Q: What is the target?

A: Cas6, a CRISPR-associated protein known for processing CRISPR RNA. The site is mostly a face of beta strands, bordered by loops and part of a helix.

Q: The target sequence is MTYYELIVTARLTQDMPYFTSQSIIANNINRTMLLNPKLKELHGRQGYKNYVFCNFYPMEKEKVYRKDHVYLFNLRSPNRNFLLQMKSLLPKASRDFHVLATELRTYSNLFISEISNITPAICTIDDRYWVKEDGIDLLMERIHTNVVKKTKDYNPSFEEPKENFIQYIEQINRKPIQVKYKSTTLIGNRFKIGVKTDEVSQYLANMILATGLLEKNTIGSGYCFFHK
The starting binder, an 88-residue minibinder, is MKRDITLNEEEILETFERAVKSKDKSEQLQTLLIILFILAEAKKRQKSTKEFEKLVKKLEKYLKKLIPDERVYERAYREARRRLRRPR

The two are predicted to dock like this:
């Protein structure tokens, strides 16, 4: 399984609080997608869009990204053409930052012992969001079914595994994490997820790195790092 | 791992010029070192152009003015590099 990462280096046009980072980056990605007919179609369709991004880094002590300072963010996808188009168009469409540089990286068949999400991961249950009291077994099933659905949507020949890919899971956050996006507040959490060593489980873990953990990946939720 | 780095040279130059005009020398140094890291990464992957080499020389010359002491420069460089590490 191969996925790509676009590393964007940007100078901000104004100060922005840390909690607005997901909204700002999402808005500028969306604006960029409107510049190309195929990207505009992807933006407007229902279903998985198969990308995720992290917040601006490095973090400042005052929890404010500062005007005219330089920061980076990473955009991942298994879709190379999507990232190449974003690489070309984002410098032209962005309004909240000036793009200084973009770097495209390729990752193939990474061996993954553990994944952890950096941005909160969001799981919806009917009209609300999963929290610890809803039980870890339900969450493990939702993580597995979510990535299997993403994988089958992206690769229709993918054969669904009979067993869950997760070896072990631990919730890191003590209290639910608020995710503010426009006028909406969502609830997310952070997890450590041990990955089974078989080929199918490894494929699914690479897909999570590429597309994000659980839901709302197009607003940056579920961006992960891994350990070997 | 192969890398594909694209530089937006007009924006880099504008960012350099704004940093030079800044009254906060710590801010100047951080911005200029980040630009240097980007240019260094691009040099590893791409053939240099005349314009690229001029920009690198201009940046290096200015950084030496800000921090002529090599030990202080090395410390600032390491701190800036640490702050640029991607979360893993």
């Amino acid at each position: 399984m191969t996925y790509y990462e676009l590393i964007v280096t940007a100078r901000l046009t104004q100060d922005m609080p840390y909690f607005t980072s997901q909204s700002i980056i999402a808005n500028n990605i969306n604006r960029t997608m409107l510049l190309n007919p195929k990207l505009k179609e992807l933006h407007g369709r229902q279903g998985y869009k198969n990308y995720v991004f992290c917040n601006f880094y490095p973090m400042e002590k005052e929890k404010v990204y500062r005007k005219d300072h330089v920061y980076l963010f990473n955009l991942r996808s298994p879709n190379r053409n999507f990232l190449l188009q974003m690489k070309s168009l984002l410098p032209k469409a962005s309004r909240d930052f000036h793009v200084l540089a973009t770097e495209l990286r390729t990752y193939s068949n990474l061996f993954i012992s553990e994944i952890s999400n950096i941005t909160p991961a969001i799981c919806t249950i009917d009209d609300r969001y999963w929290v610890k009291e809803d039980g870890i077994d339900l969450l493990m099933e939702r993580i597995h079914t979510n990535v299997v659905k993403k994988t089958k949507d992206y690769n229709p020949s993918f054969e669904e595994p009979k067993e869950n890919f997760i070896q072990y899971i631990e919730q890191i956050n003590r209290k639910p994490i608020q995710v503010k996006y426009k006028s909406t507040t969502l609830i997310g959490n952070r997890f450590k997820i041990g990955v089974k060593t078989d080929e199918v489980s490894q494929y699914l873990a690479n897909m999570i790195l590429a597309t994000g953990l659980l839901e709302k990946n197009t607003i940056g939720s579920g961006y992960c790092f891994f350990h070997k | 791992m192969k890398r594909d780095i694209t530089l937006n040279e007009e924006e880099i130059l504008e960012t350099f010029e704004r940093a030079v005009k800044s009254k906060d020398k710590s801010e100047q140094l951080q911005t200029l070192l980040i630009i240097l890291f980007i240019l260094a990464e691009a040099k590893k992957r791409q053939k240099s152009t005349k314009e690229f080499e001029k920009l690198v020389k201009k940046l290096e010359k200015y950084l030496k003015k800000l921090i002529p002491d090599e030990r202080v420069y090395e410390r600032a460089y390491r701190e800036a590099r640490r702050r640029l590490r991607r979360p893993r």
How do they fit together?

A: A short binder strand pairs with the target backbone at L100, T102 and L104. The binder's first helix lies by target R11, its second by target H69 and V70, and its tail by target Y57. All structures and effects here are predictions, with no binding measurements behind them. Each candidate is compared with the working design, the best so far.

Q: What does M1N/T6I do?

A: Predicted affinity is essentially unchanged. Binder position 1 gives up only marginal contacts. In the binder strand, I6 trades threonine's hydrogen bond to target K87 for packing, while keeping its backbone bond to target T102. That pairing may matter more than the side chain. The start remains the working design.

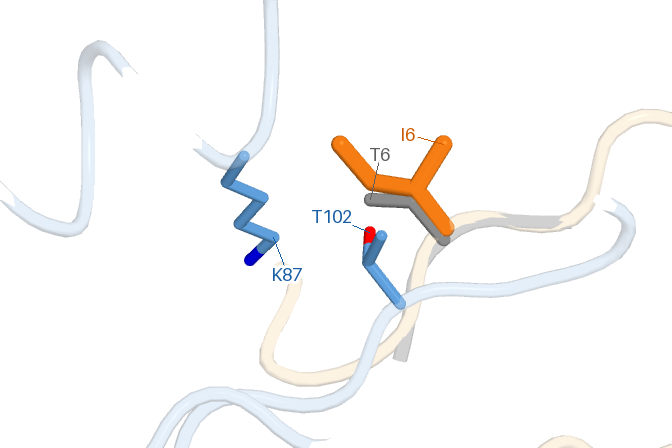
T6I beside target K87 and T102, with the old side chain gray, the new one orange and target residues blue. Each close-up shows one of several predicted models, with close polar atoms joined by dashes; the discussion ignores those that don't recur across predictions.

Q: And L7F/R18Q/L84F?

A: This candidate is predicted to impair binding and is dropped. Binder F7 gains contact with target A101, and F84 with target P58 and L72. In the first helix, Q18 loses arginine's salt bridge to target D68 and its packing against target R11. That loss may outweigh the gains, but the mutations cannot be separated.

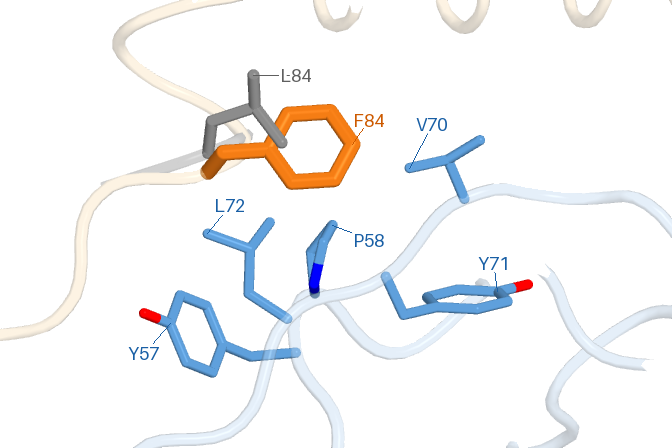
L84F with target Y57, P58, V70, Y71 and L72.

Q: What about L84M/R85Y/R88L, at the binder's C-terminal end?

A: Predicted affinity holds level. Binder M84 settles against target L72, Y85 only grazes target R105, and L88 reaches target Y107. These hydrophobic contacts bring no evident net gain, and none of the mutations is kept.

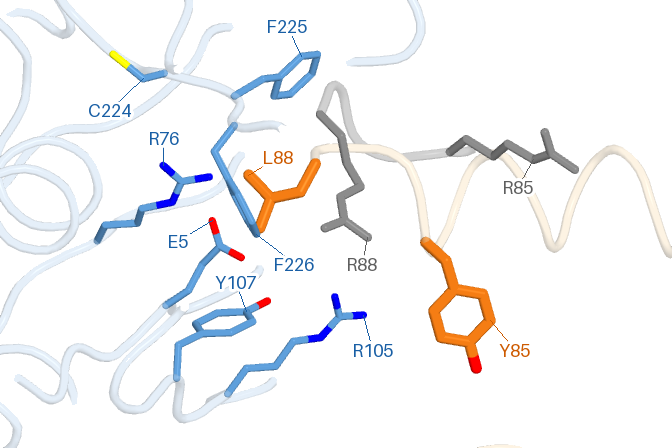
R88L and R85Y among target residues including R105, Y107, F225 and F226.

Q: How does E27K/I38M fare?

A: It is about as likely to bind, by the model, so the working design stays. In the second helix, binder K27 stays against target H69 but exchanges a hydrogen bond there for a salt bridge to target E60. The longer M38 extends from target T9 to L100 and A101. This helix seems to tolerate both.

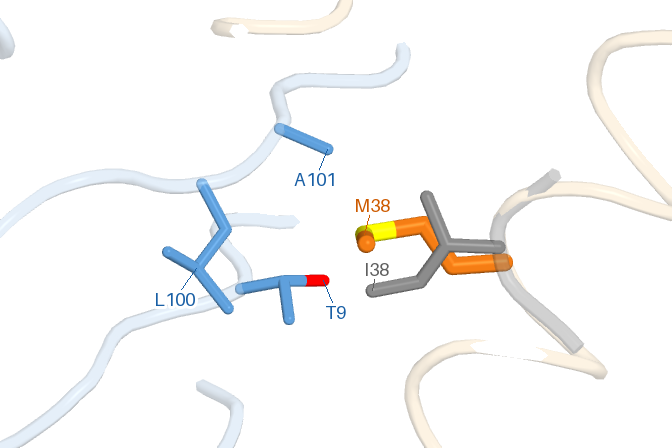
I38M with target T9, L100 and A101.

Q: What happens with K2F/R3N?

A: There is little change in predicted affinity, and neither is retained. Binder F2 finds no lasting partner. N3 gives up arginine's salt bridge to target E103, but also its proximity to the like-charged target R105, and makes a backbone hydrogen bond to target K87. These effects may cancel.

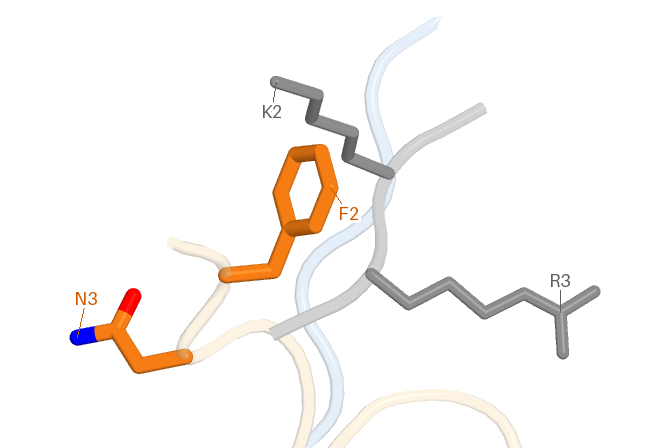
R3N and K2F, with no target residue near enough to be drawn.

Q: And I12N/R18H, in the first helix?

A: Predicted affinity decreases, so the candidate is set aside. Binder N12 still touches target L100 and adds a hydrogen bond to its backbone. H18 replaces the salt bridge to target D68 with a hydrogen bond and packing, and no longer reaches target R11. Putting a polar amide against leucine could be costly, though either mutation may be responsible.

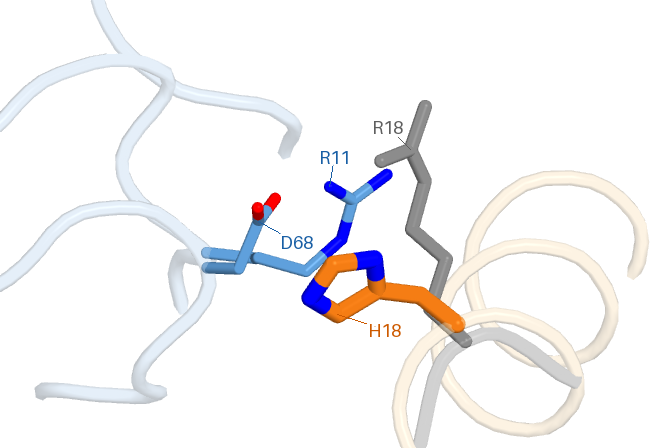
R18H with target R11 and D68.

Q: What does R88F do alone?

A: It leaves predicted affinity about where it was and is not adopted here. The binder's terminal arginine only brushes target F225 and F226. Phenylalanine touches target I118 instead, apparently too small a foothold to matter.

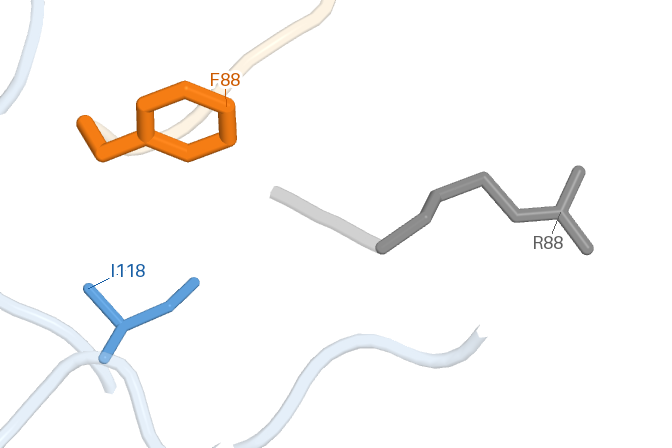
R88F beside target I118.

Q: What about I34S/L84I/R85E?

A: The model finds it neither more nor less likely to bind. Binder S34 still meets target V70 despite its smaller size, I84 rests on target L72, and E85 loses a faint contact with target Y57. As with methionine, another aliphatic residue at 84 shows no benefit. The working design stands.

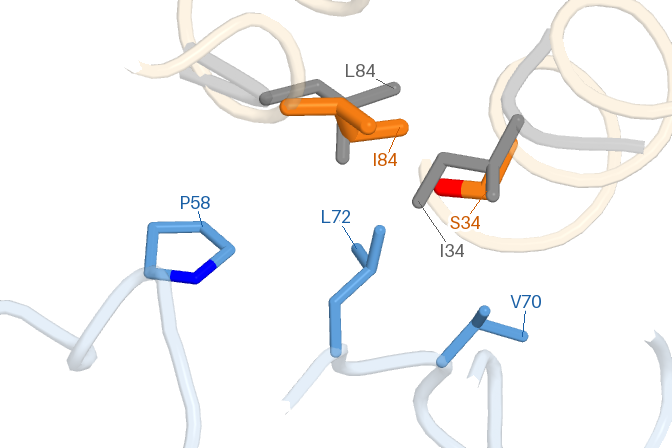
L84I and I34S with target P58, V70 and L72.

Q: How does I5D/E14D turn out?

A: Predicted affinity is lower, and both are discarded. Binder I5 lies against target E103, so aspartate there puts negative charges side by side. Repulsion plausibly outweighs the salt bridge that binder D14 gains with target R11, although neither mutation is tested alone.

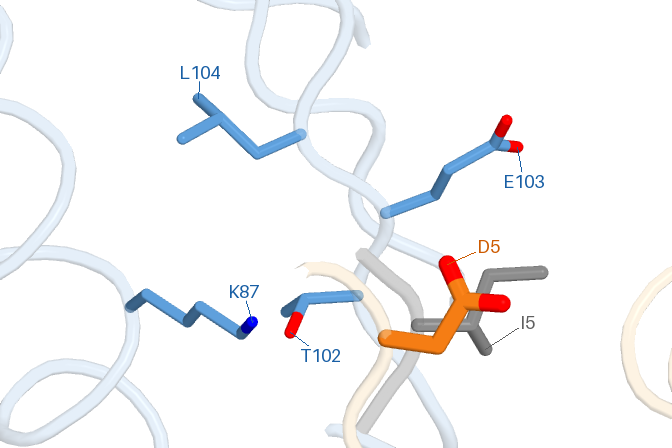
I5D with target K87, T102, E103 and L104.

Q: And R83L/L84Y, in the fourth helix?

A: This pair is predicted to improve binding and becomes the working design. Both old side chains make only glancing contacts. Now binder L83 sits against the nonpolar ring of target P58, while Y84 contacts target L72 and hydrogen-bonds to target E103. Phenylalanine, methionine and isoleucine also reach that leucine but lack the hydroxyl, which may be what distinguishes tyrosine. The credit still belongs to the pair.

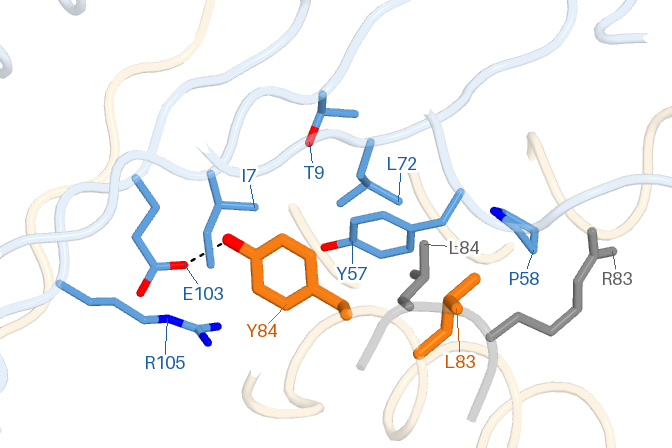
L84Y and R83L among target residues including P58, L72 and E103.

Q: What does R18E do on that background?

A: Predicted affinity hardly moves, so arginine stays. Binder R18 forms a salt bridge with target D68 but sits near the positive target R11. Glutamate removes both the bridge and that repulsion, and itself sits near the negative D68. Either charge seems a compromise, and the salt bridge looks dispensable.

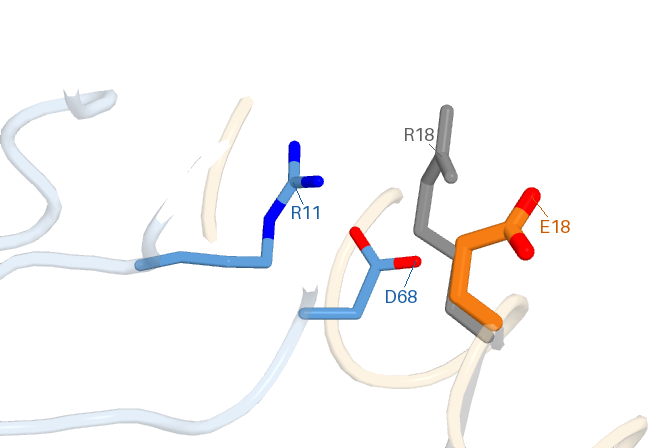
R18E with target R11 and D68.

Q: What about T31A/L83Y/R88F?

A: The candidate is less likely to bind, by the model, and is not kept. Binder A31 loses threonine's hydrogen bond to the backbone of target V70 and most of its packing there. The bulkier Y83 still meets target P58, and F88 nestles among target C54, Y57, I118 and Y223. Something appears to offset those new contacts.

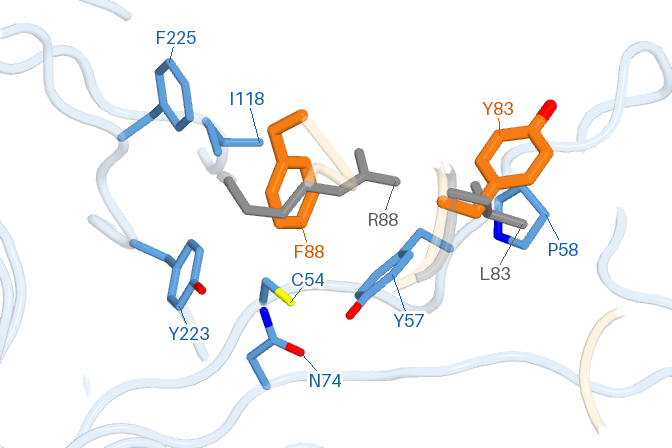
R88F and L83Y among target residues including C54, Y57, P58, I118 and Y223.

Q: And R88F by itself, now that L83 and Y84 are present?

A: Predicted affinity increases, and F88 joins the working design. In place of a loosely held arginine, the ring fits among target C54, Y57, I118, Y223 and F225, a hydrophobic, largely aromatic cluster that suits it. The same mutation is neutral on the starting design, so R83L/L84Y may position the tail to reach this cluster. The comparison also traces the previous candidate's decline to T31A, L83Y or both.

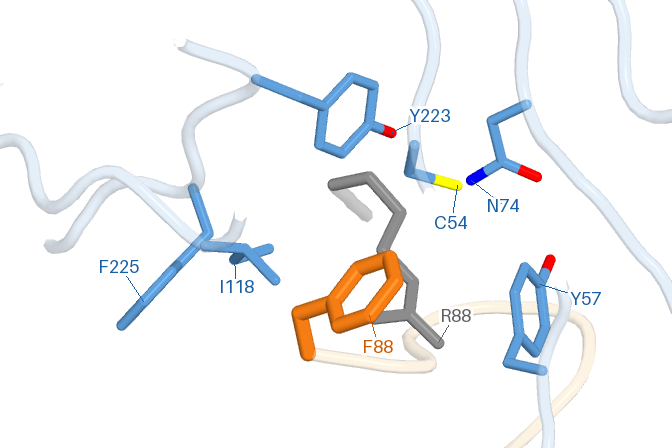
R88F with target C54, Y57, N74, I118, Y223 and F225.

Q: What does Q30H do?

A: It is predicted to impair binding, so glutamine remains. Binder Q30 has no consistent partner, whereas histidine touches target P58 and hydrogen-bonds to the backbone of target V70. However, binder Q28, I34 and I35 lose their contacts with target H69, L72 and V70, respectively. The ring may make room for itself by displacing the second helix.

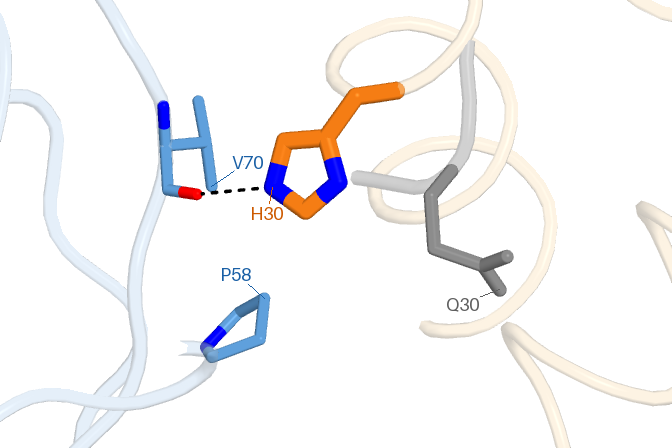
Q30H with target P58 and V70.

Q: How about T15S/R18I/T31A?

A: Predicted affinity is higher, and all three enter the working design. Binder S15 keeps the hydrogen bond to target R11 with less packing, and A31 keeps contact with target V70 but leaves P58. I18 lies against target R11 and D68 with no charge to repel either, and binder E14 also settles against that arginine.

Nonpolar packing may suit position 18, since the uncharged but polar glutamine and histidine appear only in candidates with lower predicted affinity. Still, no mutation here is isolated. Alanine at 31 is evidently tolerable in this setting, which shifts suspicion for the earlier decline toward L83Y.

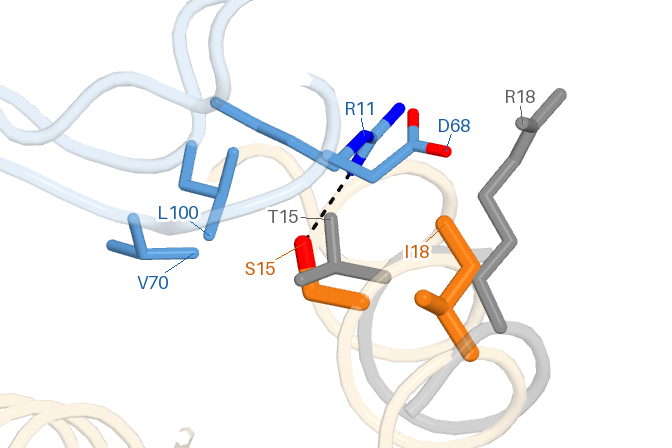
T15S and R18I with target R11, D68, V70 and L100.

Q: What happens with K25Y/I38L/R86G?

A: Predicted affinity decreases sharply, and the candidate is rejected. Binder position 25 has no stable contact before or after, and L38 keeps target T9 while adding A101. G86 loses arginine's hydrogen bond to the backbone of target F226, and binder F88 slips away from target C54 and Y57. A flexible glycine could loosen the tail, though the other mutations may contribute.

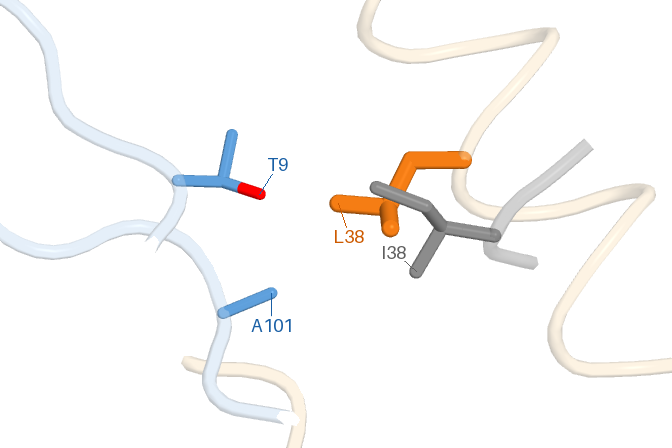
I38L with target T9 and A101.

Q: And E11I?

A: The binder becomes less likely to bind, by the model, so E11 is retained. Isoleucine keeps the backbone hydrogen bond to target R11 and the contacts with target H98 and L100, and adds V99. It cannot keep glutamate's salt bridge to that arginine. Binder E14 forms one instead, but the replacement and the extra packing apparently fall short.

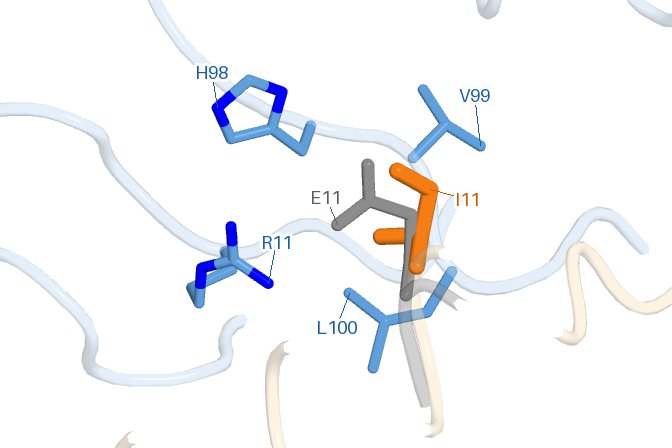
E11I with target R11, H98, V99 and L100.

Q: Which design is best overall?

A: The one carrying T15S/R18I/T31A/R83L/L84Y/R88F. Its predicted affinity is far higher than the start's, and its interface is modelled with confidence.

Its sequence is MKRDITLNEEEILESFEIAVKSKDKSEQLQALLIILFILAEAKKRQKSTKEFEKLVKKLEKYLKKLIPDERVYERAYREARRLYRRPF

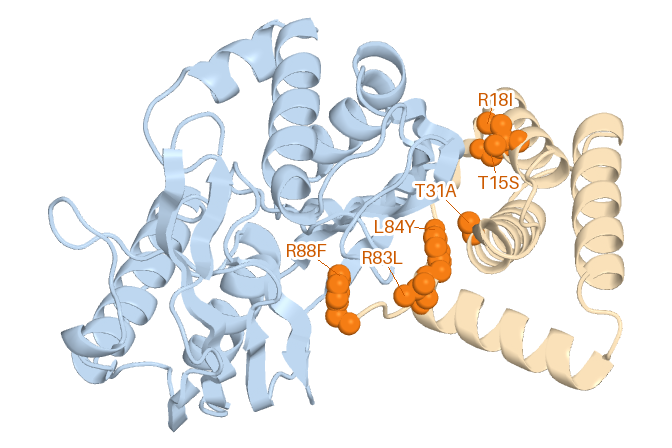
The whole final complex, with the target pale blue, the binder pale orange and side chains that differ from the start as orange spheres.

Q: What does this target want from a binder?

A: The predictions favor a strand whose positions 4, 6 and 8 pair with the backbone of target L104, T102 and L100, with hydrophobic I5 beside target E103 and I12 against target L100. Near target R11, they favor glutamate at binder position 11 and, as part of a combined change, a small hydroxyl residue at 15 and isoleucine at 18. The second helix offers mainly aliphatic side chains to target T9, V70 and L72.

At the C-terminal end, they favor leucine at 83 against target P58, together with tyrosine at 84 spanning target L72 and E103. With those in place, phenylalanine at 88 fills the cluster around target Y57 and Y223, probably steadied by binder R86.

They disfavor histidine at 30 and isoleucine at 11. Less certainly, because other mutations accompany them, they argue against aspartate at 5, asparagine at 12, tyrosine at 83 and glycine at 86. A new contact appears most useful when it leaves the existing ones in place.